Client: The target is an ABM domain-containing protein from the Terrabacteria group.

Target sequence: MFVKVYQYHIETGKEQEFIEIQEKAAEIYRKYVDFHTAYLKSNDDPTKWMEISWYGSEKIYEKSISIINEQKEIQELYKRFQSVLASDKHEISEENFSQIKEI

Starting nanobody, numbered sequentially along its chain: QVQLVETGGGLVQPGGSLRLSCTASGFTFSTYVMNWVRQAPGKGLEWLSGIQGDSGFTSYADSVKGRFTISRDNAKNTLYLQMNSLQPDDTAVYFCARSRTLFFSTSTNSLKYWGQGTQVTVSS

Structure prediction before any mutation:
Amino acid sequence: MFVKVYQYHIETGKEQEFIEIQEKAAEIYRKYVDFHTAYLKSNDDPTKWMEISWYGSEKIYEKSISIINEQKEIQELYKRFQSVLASDKHEISEENFSQIKEI
Amino acid sequence: QVQLVETGGGLVQPGGSLRLSCTASGFTFSTYVMNWVRQAPGKGLEWLSGIQGDSGFTSYADSVKGRFTISRDNAKNTLYLQMNSLQPDDTAVYFCARSRTLFFSTSTNSLKYWGQGTQVTVSS
């Protein structure tokens, strides 16, 4: 499976809006691609989150994301997501993996 | 087909200025975050700057903040980098790049589509 990992920081007091944005985005994604996402909140830094998403393959993801990116509602949700990031830690990190084994 | 073409590189003296351009085709330019990345001789990739499709948000690496300015002209499908106060350490190949997603990221791992690059040499 193709796995995408994001790390980012959510502004204190905006977690409910962040979750709402992610839920709305997931509704749109499901029209185009099968996926699973886990959201992890750091126990050491309460603003730090990790987002882990599983896709069937990189090719499947690439085809779907090209269509999804053109949806106006997705573009609007992305702008809302930028507004809930911590102002002093606006950076989003991304790393991509191939899942080799699950035990 | 996504295509990115950088121009405007060259030889410049220390303290000089250059303006890089990147012409984009094969995608809806105004939708995507666009980025500048450089690679100095014998070094890894260094993310320099990014700009949102609506030019609302920009960000810079600390190494270039205050000296470099990113901008875009969505009507011309063109990304720009104004580079001022150039120093020998700014010598590198400069790349224009676009991510797969709409996320604003300072990580080069998010960048899928790259130009061939343009050489900038700062030397007396």

Consultant: All structures and binding effects here are computed rather than measured, and may be mistaken.

Client: With the starting nanobody as the reference, how does changing its Val33 to Phe, Ser105 to Leu and Ser110 to Ile affect affinity?

Consultant: It probably lowers it sharply. In the CDR3 loop, Ser105 hydrogen-bonds to the backbone of target Ile92, which leucine's side chain cannot do. Ser110 rests against target Glu94, and Val33 grazes target Tyr78. Three bulkier residues may crowd these spots, but no reliable structure emerges to show it.

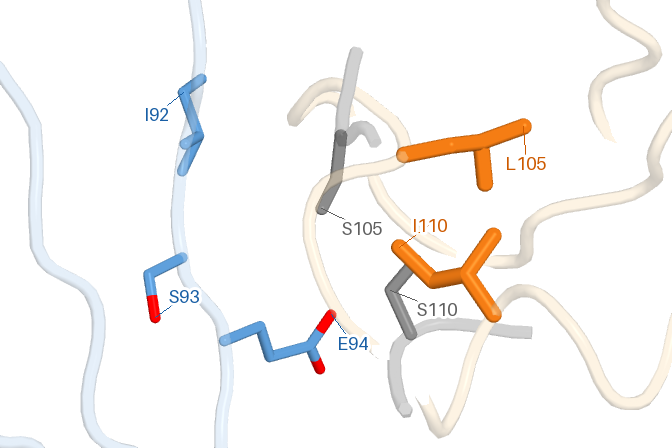
Ser105 to Leu and Ser110 to Ile beside target Ile92 and Glu94, with old side chains gray, new ones orange and target residues blue. Throughout, dashed lines are the polar contacts of just the one model drawn; the text goes by what most predictions agree on, which may be fewer bonds.

Client: Does the candidate with Ser107 to Pro and Asn109 to Arg bind more tightly or more loosely?

Consultant: Far more loosely, by prediction. Both original residues only skim the target strand around Glu94, so lost contacts explain little. Proline might distort the loop, though the binding mode is uncertain.

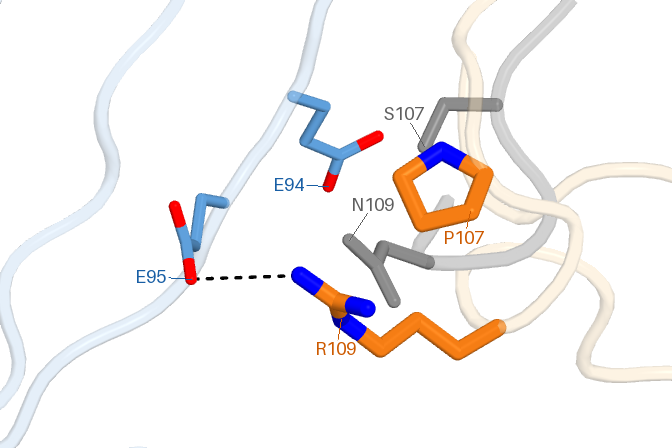
Ser107 to Pro and Asn109 to Arg near target Glu94 and Glu95.

Client: Is Leu102 to His with Tyr113 to Asn predicted to be better?

Consultant: No, much worse. Leu102 nestles against the target's helical residues Asn69, Gln75 and Tyr78, while Tyr113 hardly reaches target Glu62. Histidine may fit that patch poorly, but the candidate cannot be placed with confidence.

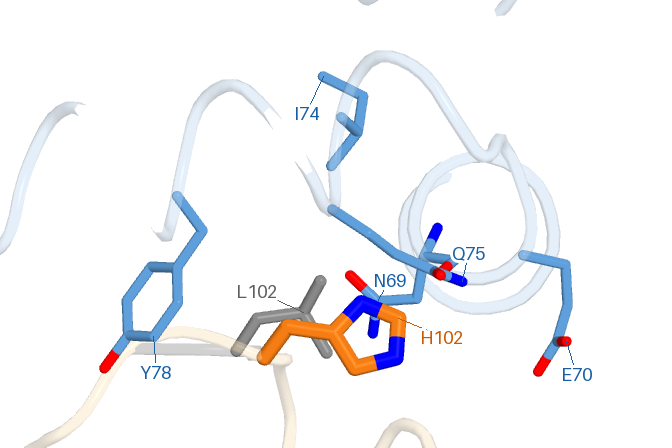
Leu102 to His among target Asn69, Gln75 and Tyr78.

Client: What verdict would you give Ser105 to Gly, Thr106 to Ile and Ser110 to Gly?

Consultant: Neutral; predicted binding is about flat, so the reference stays. Ser105's hydrogen bond to target Ile92 disappears, but binder Phe104 gains a backbone bond to that residue, perhaps compensating. Ile106 meets target Glu91 as threonine does, and Gly110 only brushes target Glu94 and Asn96.

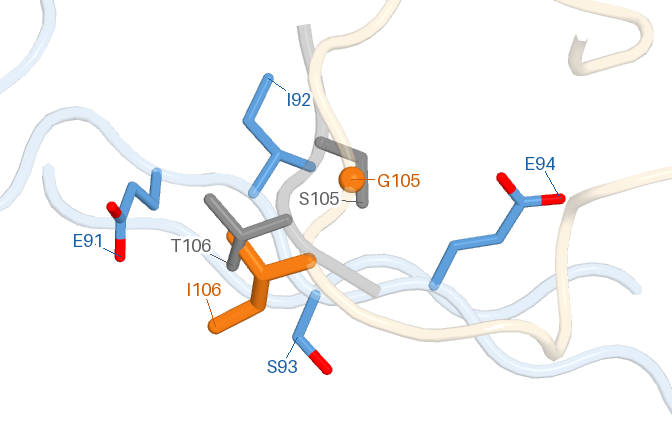
Ser105 to Gly and Thr106 to Ile along target Glu91 through Glu94.

Client: How do Arg100 to Lys and Thr101 to Leu change affinity?

Consultant: They probably cut it severely, leaving no dependable complex. Arg100 forms salt bridges with target Glu58 and Glu62 and lies against target Tyr61. Lysine keeps the charge but lacks arginine's flat head, and leucine may be too large where Thr101 skims target Tyr6 and Ile65.

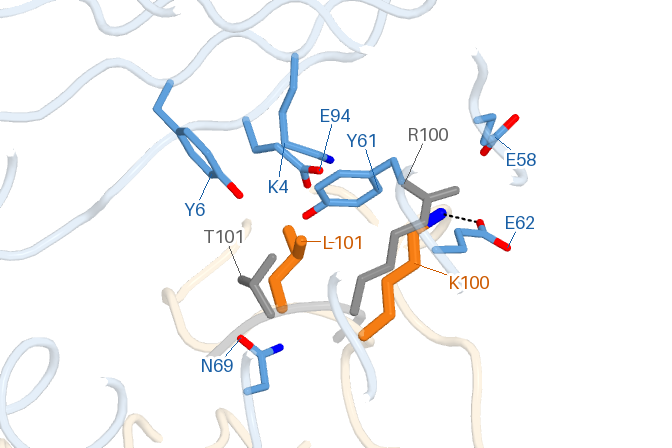
Arg100 to Lys and Thr101 to Leu near target Tyr6, Glu58, Tyr61 and Glu62.

Client: Tighter or looser with Tyr32 to Gln, Thr101 to Trp and Phe104 to Val?

Consultant: Much looser is the prediction. The changes remove Tyr32, which touches and hydrogen-bonds to target Asn69, and add bulk at 101. Phe104 bonds to target Tyr78 through its backbone, which valine could in principle preserve. Without a trustworthy structure, the cause stays open.

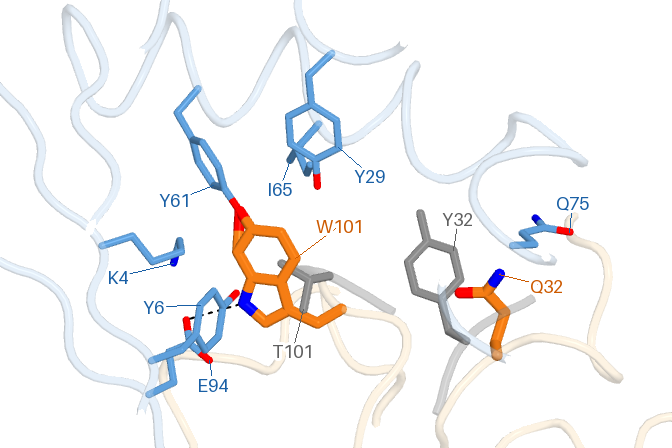
Tyr32 to Gln and Thr101 to Trp with target Tyr6, Tyr61 and Ile65.

Client: Is the candidate with Val33 to Ile and Arg100 to Tyr the better binder?

Consultant: Yes, predicted better, and it becomes the reference. Tyr100 trades the salt bridges for a hydrogen bond to target Glu58 and still lies against target Tyr61 and Glu62. Being neutral, it plausibly relieves repulsion from target Lys4. Binder Tyr113 gains a hydrogen bond to target Glu62, Phe57 leaves target His90, and Ile33 makes no lasting contact.

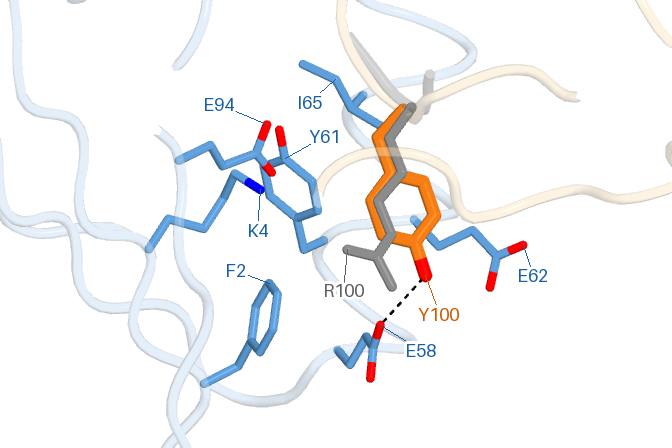
Arg100 to Tyr among target Lys4, Glu58, Tyr61 and Glu62.

Client: Your verdict on Tyr100 to His, Ser110 to Arg and Tyr113 to Thr?

Consultant: Unfavourable; computed binding falls steeply. The two tyrosines hydrogen-bond to target Glu58 and Glu62, and shorter replacements may not reach, although the new arrangement is unresolved.

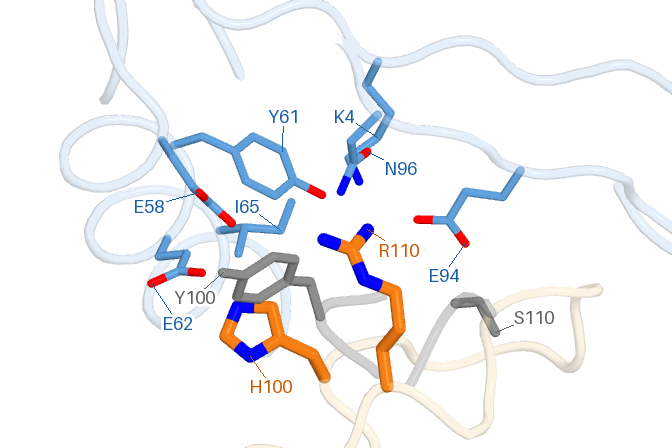
Tyr100 to His and Ser110 to Arg near target Glu58, Glu62 and Glu94.

Client: What do Tyr100 to Arg and Ser110 to Gly do to affinity?

Consultant: They probably lower it greatly. Arginine regains its salt bridges, but again puts positive charge beside target Lys4, and binder Tyr113 loses its hydrogen bond. Position 110 makes only glancing contact either way.

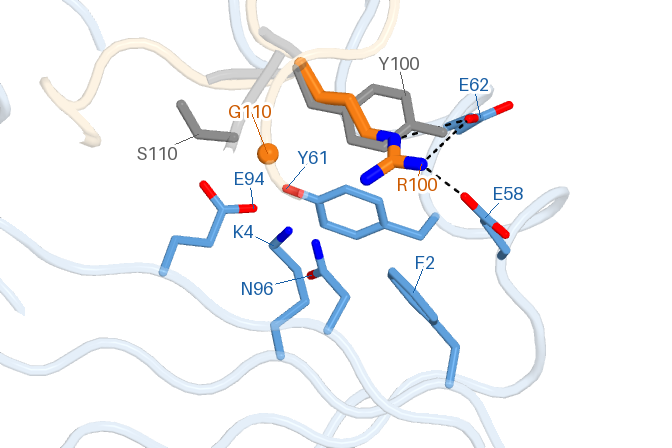
Tyr100 to Arg and Ser110 to Gly with target Lys4, Glu58 and Glu94.

Client: And Tyr100 to Arg with Thr101 to Ser: tighter or looser?

Consultant: Far looser than the reference, as modelled. Ser101 keeps threonine's faint contacts, while Arg100 behaves as in the previous candidate. That shared change suggests this site prefers a neutral ring, despite its two glutamates.

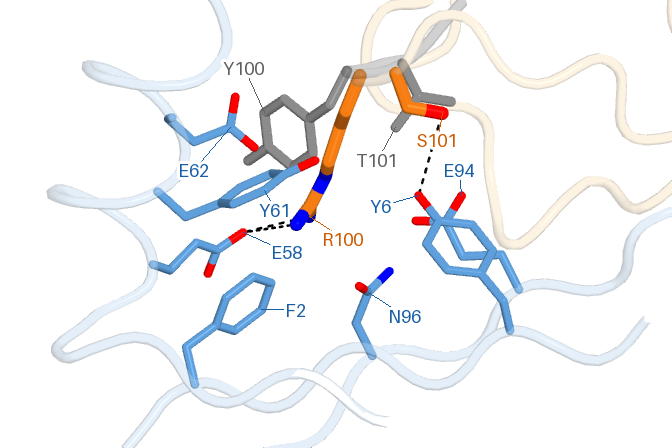
Tyr100 to Arg and Thr101 to Ser near target Tyr6, Glu58 and Glu62.

Client: Do Ile33 to Val, Thr101 to Ser and Leu102 to Asp make a better binder?

Consultant: Yes, predicted better, and all three carry forward. The smaller Ser101 settles against target Ile65, and Asp102 retains contact with target Tyr78. In CDR1, Thr28 and Tyr32 lose their hydrogen bonds, while Thr31's backbone gains one to target Asn69. Phe57 now reaches target Gln82, and Tyr100 target Phe2. The gain may reflect this overall reseating; no single change can be credited.

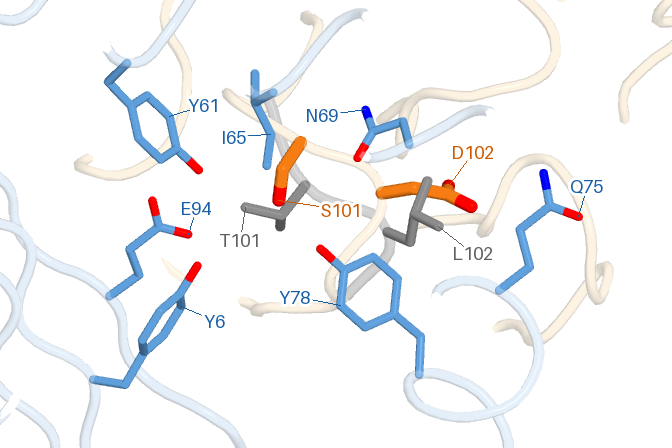
Thr101 to Ser and Leu102 to Asp beside target Ile65, Asn69 and Tyr78.

Client: How would you judge Asp54 to Thr with Ser110 to Gly?

Consultant: Favourable; predicted binding rises, making this the reference. In CDR2, Thr54 presses against and hydrogen-bonds to target Gln75, which aspartate only grazes. Gly110 swaps serine's packing on target Glu94 for a backbone-to-backbone bond, perhaps because lacking a side chain allows a closer approach. Earlier Gly110 candidates lack this bond, so context seems to matter. Binder Lys112 also gains a salt bridge to target Glu62.

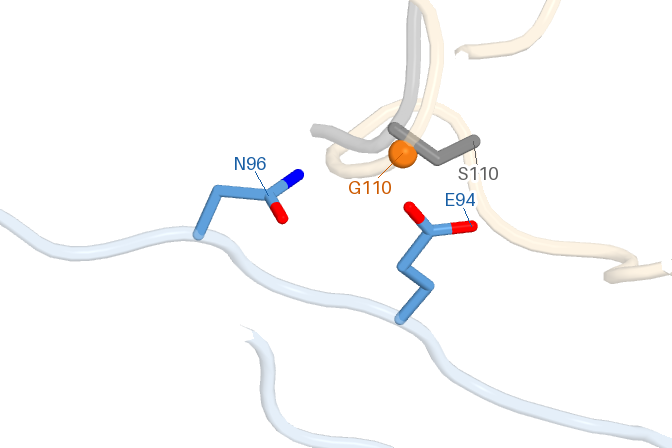
Ser110 to Gly beside target Glu94 and Asn96.

Client: How does affinity respond to Phe57 to Leu, Tyr100 to Phe and Asp102 to Tyr?

Consultant: It probably drops a long way. Phe100 lacks the hydroxyl that bonds to target Glu58, Tyr102 adds bulk by target Tyr78, and Leu57 offers no ring to target Gln82. Any could matter, and no convincing complex distinguishes them.

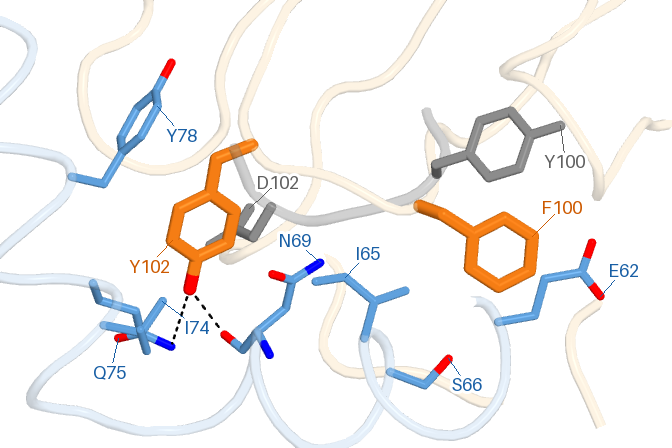
Tyr100 to Phe and Asp102 to Tyr with target Glu62, Asn69 and Tyr78.

Client: Do Tyr100 to Val, Asp102 to Leu and Thr106 to Pro tighten or loosen binding?

Consultant: They are expected to loosen it drastically. The geometry is uncertain, but valine lacks tyrosine's reach. Proline has neither threonine's hydroxyl nor its backbone NH, which likely disrupts Thr106's hydrogen bonding to target Ile92.

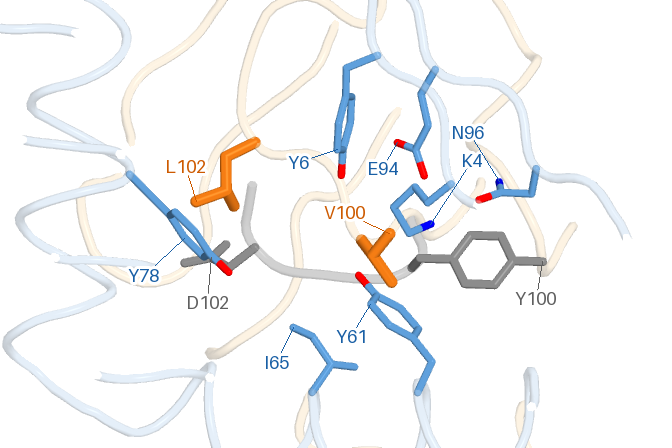
Tyr100 to Val and Asp102 to Leu, laid onto the reference's pose, near target Tyr61 and Tyr78.

Client: Is the candidate with Tyr32 to Phe, Thr54 to Tyr and Ser101 to Asp better?

Consultant: No, predicted far worse. Phe32 meets target Ile65, and Tyr54 and Asp101 hydrogen-bond to target Glu76 and Tyr61 respectively. However, the backbone bonds from Asp102 to target Asn69 and Gly110 to target Glu94 vanish. Those losses, and possibly burying a charge at 101, may outweigh the gains.

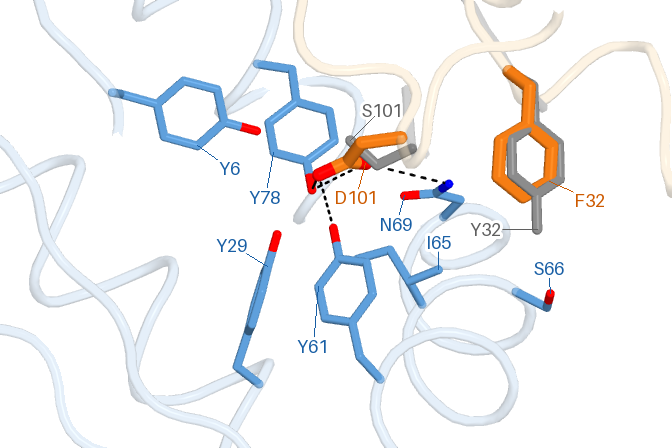
Tyr32 to Phe and Ser101 to Asp near target Tyr61, Ile65 and Asn69.

Client: What is the verdict on Tyr100 to Val with Lys112 to Arg?

Consultant: Strongly unfavourable; predicted binding goes down, with no clear placement on the target. Arginine could in principle keep Lys112's salt bridges to target Glu58 and Glu62, so the missing Tyr100 ring is a plausible cause, though not an isolated one.

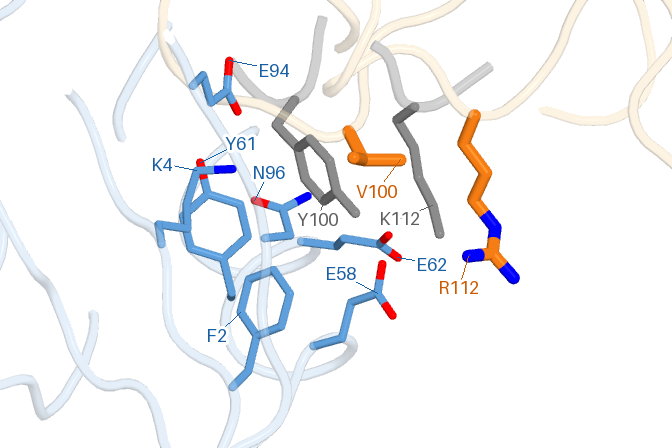
Tyr100 to Val and Lys112 to Arg with target Phe2, Glu58, Tyr61 and Glu62.

Client: Which design is best overall?

Consultant: The one carrying Asp54 to Thr, Arg100 to Tyr, Thr101 to Ser, Leu102 to Asp and Ser110 to Gly, predicted to bind far better than the start.

Its sequence: QVQLVETGGGLVQPGGSLRLSCTASGFTFSTYVMNWVRQAPGKGLEWLSGIQGTSGFTSYADSVKGRFTISRDNAKNTLYLQMNSLQPDDTAVYFCARSYSDFFSTSTNGLKYWGQGTQVTVSS

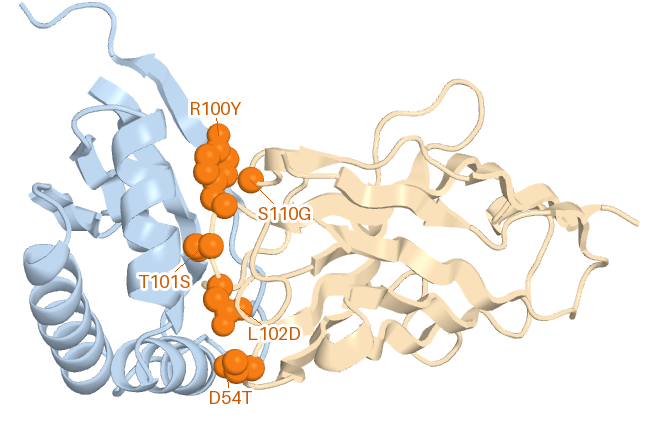
The final complex, target pale blue and binder pale orange, with side chains that differ from the start as orange spheres.

Client: What does this target want from a binder?

Consultant: The predictions favour an interface carried by CDR3, with tyrosine at 100 against target Phe2, Glu58 and Tyr61, followed by a small Ser101 paired with Asp102. Phe103, never varied, supplies a ring among target Tyr6, Tyr78, Phe81 and Ile92. Thr106 and Gly110 bond to the target's backbone at Ile92 and Glu94, Lys112 offers positive charge to target Glu58 and Glu62, and CDR2's Thr54 adds a neutral polar contact with target Gln75.

They disfavour replacing Tyr100, even with arginine and its salt bridges, as well as bulk or charge at 101, rings at 102, and proline at 106 or 107. Since every candidate combines changes, each of these preferences is an inference.